Side-chain replacements in an antibody Fv against a DUF5655 protein

Target sequence: MAKAQLIYYFKDYLNDEHYVLEQKIYKVEDLDKFPDGIKYSLILFDRKSKNKVLMDNHHPKSHHVHVGDKEFEYHFTNEPKLMQDFKKFVYQYMGVKL

Starting Fv, heavy and light variable domains: VH: QVQLVQSGAEVKKPGSSVKVSCKASGGSISFLIISWVRQAPGQGLEWMGWINPMLGKTNYAQKFQGRVIITADESSNTAYMELNSLKSEDTAVYYCAKYGNGEFEYGSYYVRQYGDIWGQGTMVTVSS VL: DIVLTQTPLSLPVSLGDQASISCRSSQSLVDIDGEEDLHWYLQKPGQSPKLLIYKVSNRASGVPDRFSGSGSGTDFTLKISRVEAEDLGVYFCSQETYSPRTTFGAGTKLELK

Backbone model:
């Protein structure tokens, strides 16, 4: 099992439980699989339409963003920028201001 | 491991304000959700609100809405709780606490959203 | 506004006794995910509260196995199988709702007879 330490977690329900927000960031020691030393999953999920914005990185895929059924590569720099970009994607694609 | 150290005791007059600090060490405050809880002498615990610095989001208990301002300064790694329009009933020990972030155990991750590390407390006395 | 009612407010014991503390919620604590965010803290005199049990029945790190939590819905219990001197103090239950909003019970003072 890869060692991972959860360093940030937040979960919330928005707009009368219409949206589910869940955010996880882990510090990881396996730099061969996770060269930036982190693993994350940031999602805003629409419970009615099943639409979502999801940003994650997992082996063997690297950093990416899902918008609905589409997937794009994401250029990671650091955790504050990751969070800023997540808020932008959520606003742009779902109209939710975090 | 994260530690939270609070500012010293304060004596205030009714109608004034107090700002209590909560300095984190052993981790960046940007990753912490900091909750504020107070305890009047001989009484129970009363939640006041929290801040999520990563999202720039706060949440206040209804009783304190309009009187409390919770902030975080990432450059000093410090959270603050300011309580305005003080009354004698606000005499209490004020605690900051961080929510648990979870841990890896037996190939799974589980998450804690409750106060797992607490500051030492700050006595605020409001008297004429 | 969720209210947590603890009973008893004072619990005199002898060392070695079993102790049982109740926390009753004004409404069900089962959330949309089926989880119950009901927690227990111990506060010793002059100290900050310390977490004992999270999510009804899970012991926090370093908490001895003589502490156990149980319950569901609106009725929750903390048990100490054999009270030791270091267990004396005030026990609080707490709950968290989403957009976390915390409430605490009034506390139960565990003290020697």
């Amino acid at each position: 099992m890869a060692k991972a330490q959860l360093i940030y977690y937040f979960k919330d329900y928005l707009n009368d439980e219409h949206y589910v927000l869940e955010q996880k960031i882990y510090k990881v020691e396996d730099l061969d699989k996770f060269p930036d030393g982190i693993k994350y999953s940031l999602i805003l999920f629409d419970r009615k339409s099943k639409n979502k914005v999801l940003m994650d990185n997992h082996h063997p895929k690297s950093h990416h963003v899902h918008v609905g059924d589409k997937e794009f590569e994401y250029h990671f720099t650091n955790e504050p920028k990751l969070m800023q970009d997540f808020k932008k994607f959520v606003y742009q694609y779902m109209g939710v201001k975090l | 491991q994260v530690q939270l150290v609070q500012s010293g005791a304060e004596v205030k007059k009714p109608g004034s304000s107090v700002k209590v600090s909560c300095k984190a060490s052993g981790g960046s405050i940007s990753f912490l959700i900091i909750s504020w809880v107070r305890q009047a002498p001989g009484q129970g615990l009363e939640w006041m609100g929290w801040i999520n610095p990563m999202l720039g989001k706060t949440n206040y208990a209804q009783k304190f809405q309009g009187r409390v301002i919770i902030t975080a300064d990432e450059s000093s790694n410090t959270a603050y709780m300011e309580l305005n329009s003080l009354k004698s009933e606000d005499t209490a020990v004020y605690y900051c606490a961080k929510y648990g972030n979870g841990e890896f155990e037996y190939g799974s991750y589980y998450v804690r959203q409750y106060g797992d590390i607490w500051g030492q407390g700050t006595m605020v006395t409001v008297s004429s | 506004d969720i209210v947590l009612t603890q009973t008893p407010l004072s619990l005199p014991v002898s060392l070695g006794d079993q102790a049982s503390i109740s926390c009753r919620s004004s409404q069900s604590l089962v959330d949309i995910d089926g989880e119950e965010d009901l927690h227990w803290y111990l506060q010793k005199p002059g100290q900050s509260p310390k977490l004992l049990i999270y999510k009804v029945s899970n012991r926090a790190s370093g908490v001895p196995d003589r502490f156990s939590g149980s319950g569901s819905g609106t009725d929750f219990t903390l048990k100490i199988s054999r009270v030791e001197a270091e267990d004396l103090g005030v026990y609080f239950c707490s709950q968290e709702t989403y957009s976390p909003r915390t409430t605490f019970g009034a506390g139960t003072k565990l003290e020697l007879k």

The target is a DUF5655 domain-containing protein from unclassified Deltaproteobacteria, possibly a single domain of it. All structures and outcomes here are computational predictions, and no design has been made or tested. Numbering runs sequentially along each chain and follows no antibody scheme.

The site centers on a target strand running through Y8, F10, K11, D12 and Y13, together with a helix bearing E79, P80, M83 and K87. Heavy-chain CDR-H1 and CDR-H2 cover Y8, F10 and the helix, while CDR-H3 lies toward target L6, Y9 and Y26. The light chain meets target K11, D12, Y13 and R47. Each trial is compared with the working design, the best so far, which at first is the starting Fv.

Trial 1 makes heavy-chain V111S in CDR-H3, where the valine packs against target L6 and Y9. The score is essentially unchanged, and the starting design stays. Serine only grazes Y9, and heavy-chain Y109 loses its contact with target Y26. This hydrophobic packing apparently contributes little.

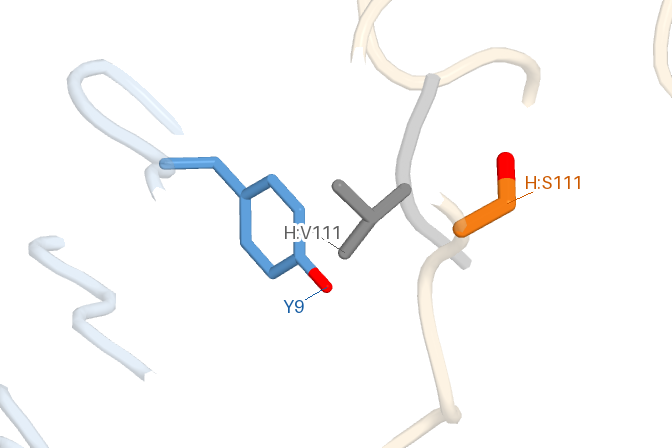
Heavy-chain V111S near target Y9, with the old binder laid onto the new pose; in the close-ups the old side chain is gray, the new one orange and target residues blue. These views use one predicted model apiece and draw its polar contacts as dashes; a bond that most other predictions lack is treated as absent in the text.

Trial 2 tests heavy-chain N52T, replacing a CDR-H2 asparagine that hydrogen-bonds to target Y8. The variant scores far below the working design and cannot be placed reliably on the target. Threonine is polar too, but it is shorter and branches close to the backbone, so it probably cannot reproduce the amide's bond.

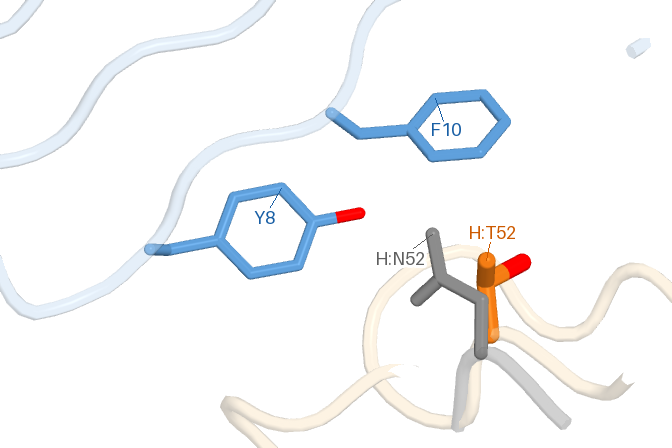
Heavy-chain N52T with target Y8 and F10.

Trial 3 introduces heavy-chain I33A in CDR-H1, where the isoleucine rests against target F10. The result is expected to be a much weaker binder, and its position on the target is uncertain. Cutting the side chain back to a methyl group likely leaves a gap beside the aromatic ring.

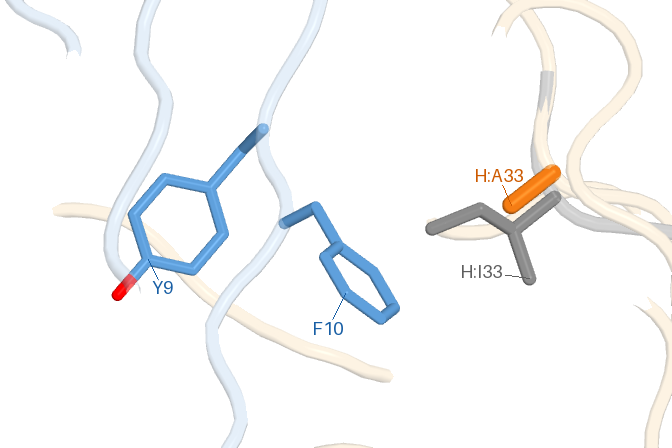
Heavy-chain I33A with target Y9 and F10.

Trial 4 combines heavy-chain K57H/V111T. The CDR-H2 lysine forms a salt bridge with target D12, and the valine packs against target L6 and Y9. This pair is far inferior by the score, with no dependable model of the complex. Since position 111 tolerates serine, suspicion falls on the shorter, mostly neutral histidine, although the trial does not separate the two replacements.

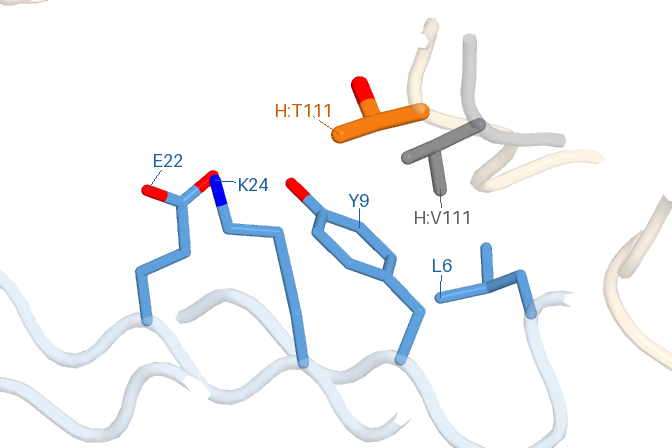
Heavy-chain V111T with target L6, Y9, E22 and K24.

Trial 5 makes heavy-chain N101G, at a CDR-H3 position that lightly brushes target L6, I7, Y8 and Y9. It scores below the working design. Glycine keeps only a faint contact with L6, while heavy-chain F104, E105 and Y106 now touch target A4, M1 and F34, respectively. These shifts suggest that the flexible glycine lets the loop rearrange, and that added contacts need not mean a better fit.

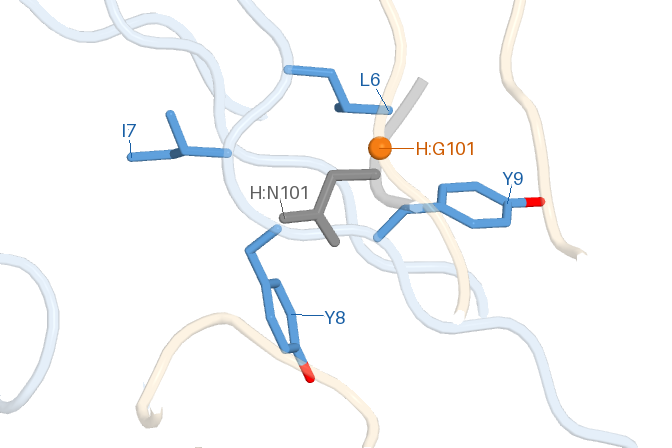
Heavy-chain N101G with target L6, I7, Y8 and Y9.

Trial 6 tests heavy-chain M54L in CDR-H2, where methionine packs against target Y8 and M83. The variant is superior by the score and becomes the working design. Leucine touches the same two residues, so the contacts alone do not explain the gain. A branched, less flexible side chain may fit this hydrophobic spot between strand and helix more snugly.

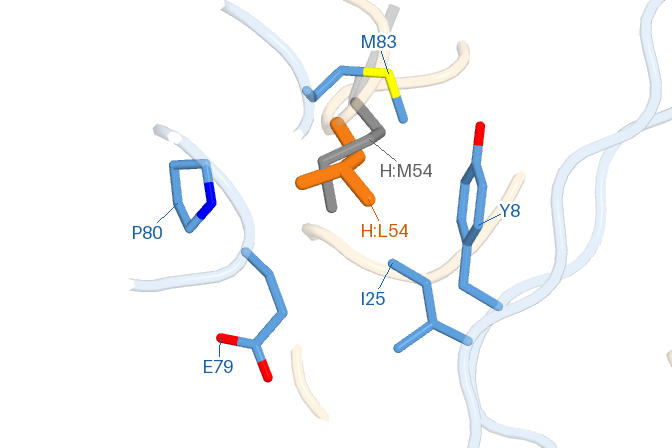
Heavy-chain M54L with target Y8, I25, E79, P80 and M83.

Trial 7 introduces heavy-chain Y109M, replacing a CDR-H3 tyrosine that lies against target Y26. It scores about level with the working design and is not kept. Methionine finds no lasting partner, while heavy-chain Y106 picks up target A4 and light-chain P100 picks up target F10. The tyrosine's contact seems dispensable, or at least easily offset.

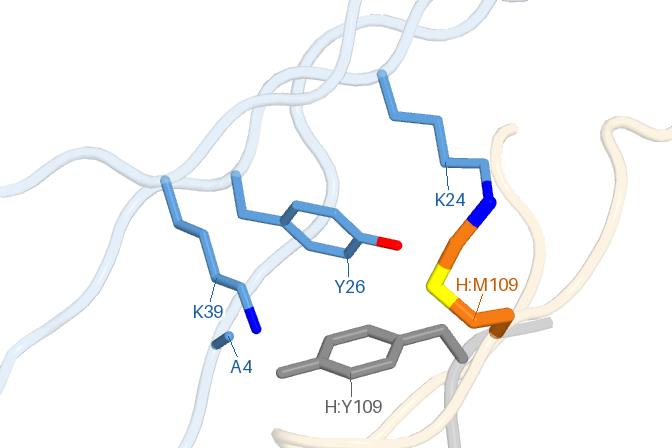
Heavy-chain Y109M with target A4, K24, Y26 and K39.

Trial 8 makes heavy-chain L55E. This CDR-H2 leucine packs against target F10, M83 and K87 and shares a backbone hydrogen bond with K87. The variant is expected to bind much more weakly. Glutamate keeps the backbone bond and adds a salt bridge to K87 and a hydrogen bond to target Q23, and light-chain I32 gains contact with target E17. However, the packing on F10 and M83 is gone. The new polar bonds probably cannot pay for losing it and for drawing a charge out of water.

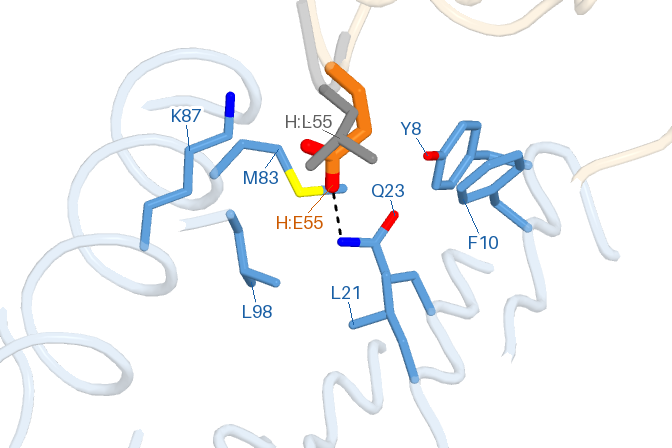
Heavy-chain L55E with target Y8, F10, L21, Q23, M83, K87 and L98.

Trial 9 pairs heavy-chain Y109F with light-chain S99L. The tyrosine touches target Y26, and the CDR-L3 serine makes backbone and side-chain hydrogen bonds with target D12. Together they score below the working design. Phenylalanine moves to target L6, leucine merely skims target K11 and D12, and light-chain Y98 loses target Y13. The broken bonds to D12 are a plausible cause, but neither replacement is tested alone.

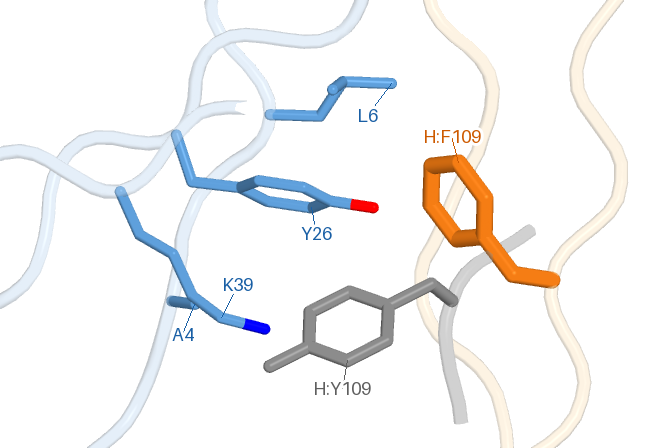
Heavy-chain Y109F with target A4, L6, Y26 and K39.

Trial 10 tests heavy-chain Y110F, removing the hydroxyl from a CDR-H3 residue that hardly reaches target L6. The score barely moves, and the working design stands. Phenylalanine has no persistent target contact, though light-chain P100 again meets target F10. The hydroxyl appears to matter little at this peripheral position.

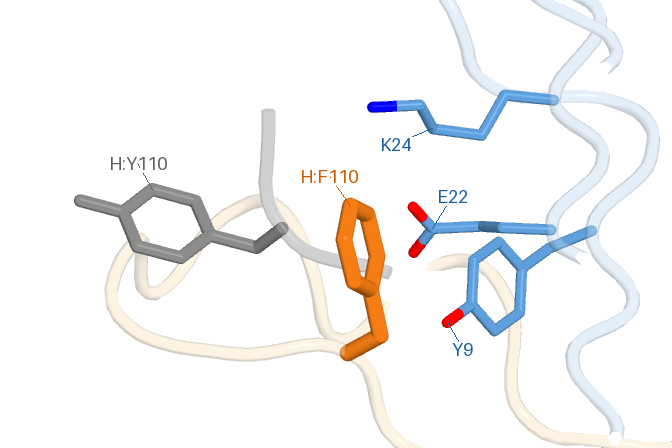
Heavy-chain Y110F with target Y9, E22 and K24, with the old binder laid onto the new pose.

Trial 11 combines heavy-chain Y106L with light-chain S99D. The CDR-H3 tyrosine has no regular target partner, whereas the serine hydrogen-bonds to target D12. The combination is inferior by the score. Leucine likewise stays clear of the target. Aspartate retains the backbone bond but puts a negative charge beside D12. Repulsion is a likely explanation, though an effect of the leucine on its loop cannot be excluded.

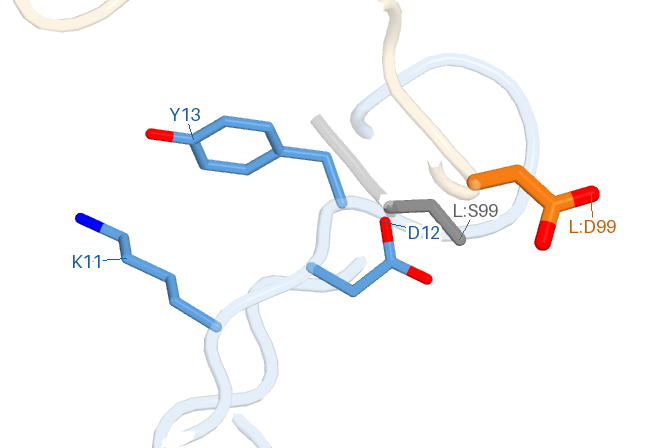
Light-chain S99D with target K11, D12 and Y13.

Trial 12 introduces heavy-chain S30R at a CDR-H1 position that makes no consistent contact with the target. The variant scores above the working design and replaces it, joining S30R to M54L. Arginine packs against target P80. Its length apparently extends the interface along the helix, and its positive charge may suit the neighboring target E79.

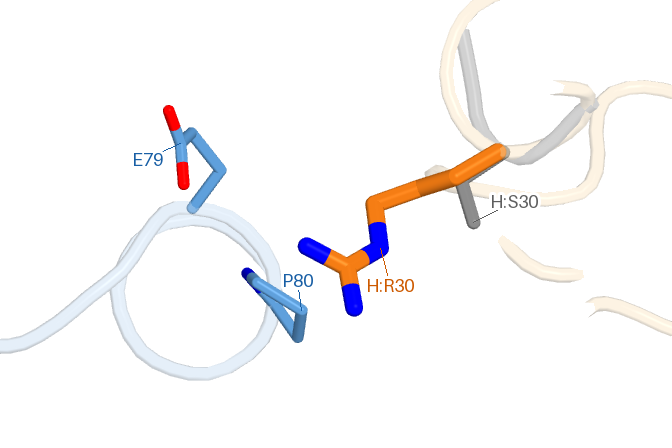
Heavy-chain S30R with target E79 and P80.

Trial 13 makes light-chain Y98Q in CDR-L3, where the ring packs against target Y13. Predicted binding is about the same, so the replacement is not adopted. Glutamine makes no stable contact, light-chain S99 loses its backbone bond to target D12, and heavy-chain F104 gains target A4. Neither the ring nor that backbone bond seems essential.

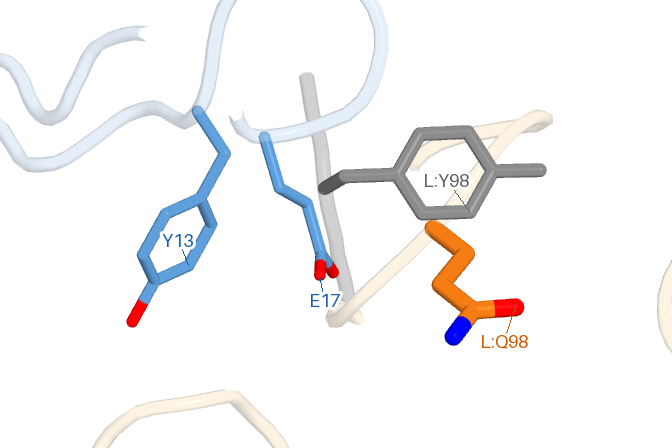
Light-chain Y98Q with target Y13 and E17.

Trial 14 tests heavy-chain N52M. In the working design the asparagine both hydrogen-bonds to target Y8 and packs against it. The variant falls far below the working design in score, and no trustworthy binding arrangement emerges. With both a small polar and a longer nonpolar substitute faring badly, the position probably depends on the particular shape and bonding of the amide.

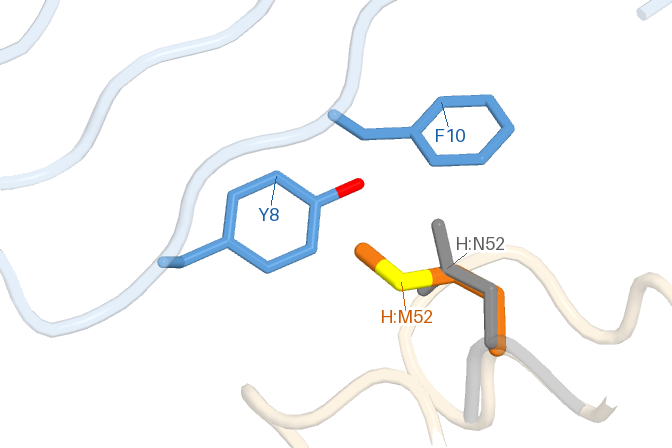
Heavy-chain N52M with target Y8 and F10, with the variant laid onto the earlier design's pose.

Trial 15 combines heavy-chain Y109F/R112K in CDR-H3. The tyrosine now lies against target E22, and the arginine against target Y9. The pair is expected to be a weaker binder. Phenylalanine only brushes target Y26 and lysine has no lasting contact, although heavy-chain Q113 gains a hydrogen bond to the backbone of target K11. Lysine may miss the flat guanidinium surface that lets arginine lie against a ring, but Y109F could share the blame.

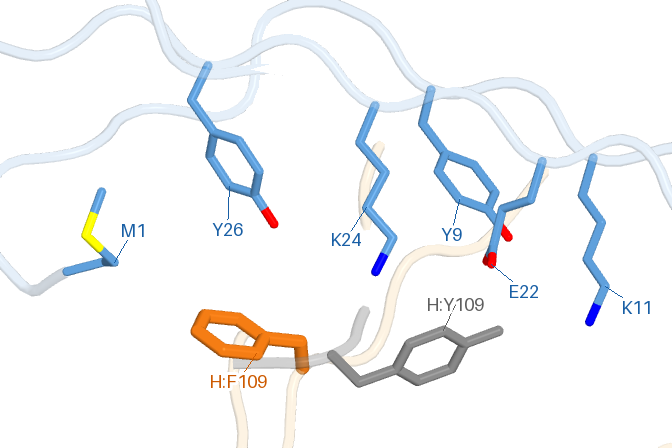
Heavy-chain Y109F with target M1, Y9, K11, E22, K24 and Y26.

Trial 16 makes heavy-chain L55V, shortening the leucine that contacts target F10, M83 and K87. By the score it is greatly inferior. Valine holds on to M83 alone, and the backbone bond to K87 disappears, while heavy-chain Y109 returns to target Y26. Read alongside L55E, this suggests that the position needs both hydrophobic character and enough reach to meet F10.

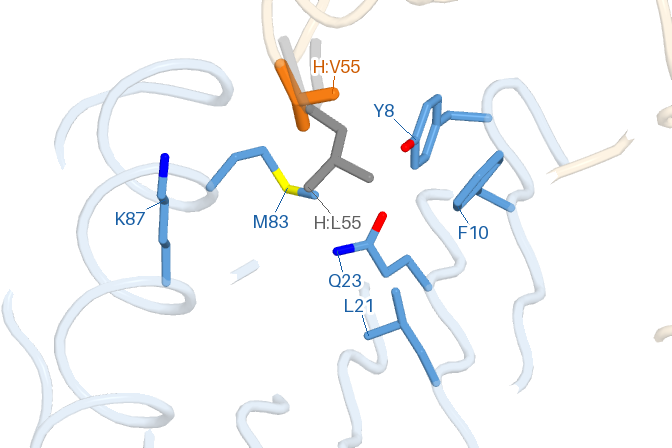
Heavy-chain L55V with target Y8, F10, L21, Q23, M83 and K87.

Trial 17 introduces light-chain D31N/P100R. The CDR-L1 aspartate hydrogen-bonds to and packs against target Y13, and the CDR-L3 proline touches target F10. The pair scores above the working design, and both replacements are kept. Arginine forms a salt bridge with target E17, while asparagine only grazes Y13 and light-chain Y98 also loses Y13. The new bridge and the removal of a negative charge may both suit this acidic patch, but their contributions cannot be separated.

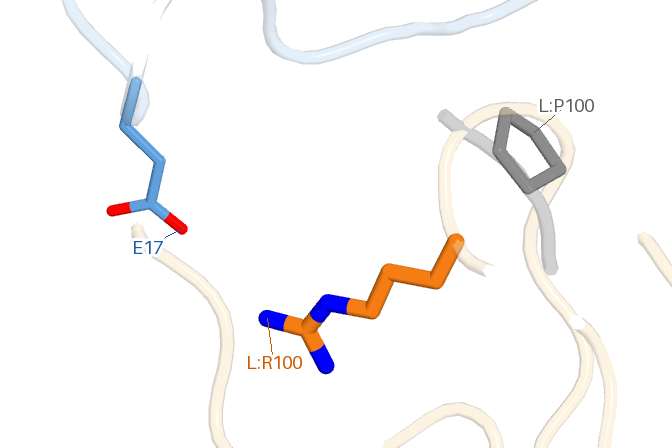
Light-chain P100R with target E17, with the old binder laid onto the new pose.

The best design overall carries heavy-chain S30R/M54L and light-chain D31N/P100R, and it scores far above the starting Fv. Its interface is predicted with confidence, and in it heavy-chain R30 also forms a salt bridge with target E79.

Final Fv: VH: QVQLVQSGAEVKKPGSSVKVSCKASGGSIRFLIISWVRQAPGQGLEWMGWINPLLGKTNYAQKFQGRVIITADESSNTAYMELNSLKSEDTAVYYCAKYGNGEFEYGSYYVRQYGDIWGQGTMVTVSS VL: DIVLTQTPLSLPVSLGDQASISCRSSQSLVNIDGEEDLHWYLQKPGQSPKLLIYKVSNRASGVPDRFSGSGSGTDFTLKISRVEAEDLGVYFCSQETYSRRTTFGAGTKLELK

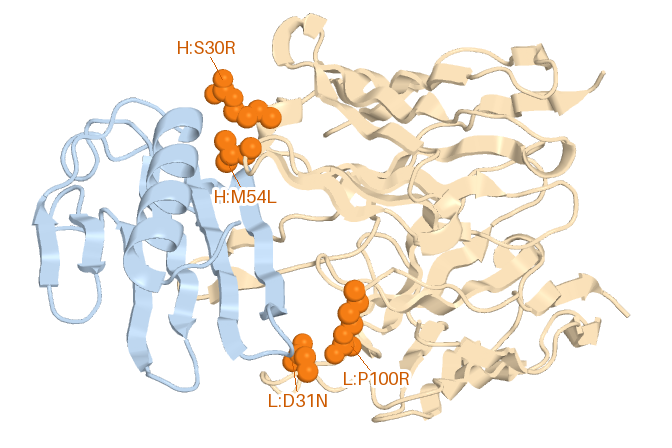
The whole final complex, with the target pale blue, the binder pale orange and the side chains that differ from the start as orange spheres.

The predictions favor a binder that closely covers target Y8, F10 and M83. Heavy-chain position 33 needs hydrophobic bulk against F10, position 52 an asparagine bonded to Y8, and positions 54 and 55 are best served by leucines between strand and helix. Heavy-chain F31 and W50 also pack here, though neither is varied.

Around this core, the predictions favor long, positive side chains facing acidic target residues: arginine at heavy-chain 30 for E79 and, on evidence from paired replacements, lysine at heavy-chain 57 for D12 and arginine at light-chain 100 for E17. Serine appears preferable to leucine or aspartate at light-chain 99. Heavy-chain 109 to 111 and light-chain 98 tolerate the single replacements tried, without gain. The changes to avoid are shrinking the side chains around F10, trading their packing for a charge, replacing the amide at Y8, putting glycine at heavy-chain 101 and, probably, placing an acid beside D12.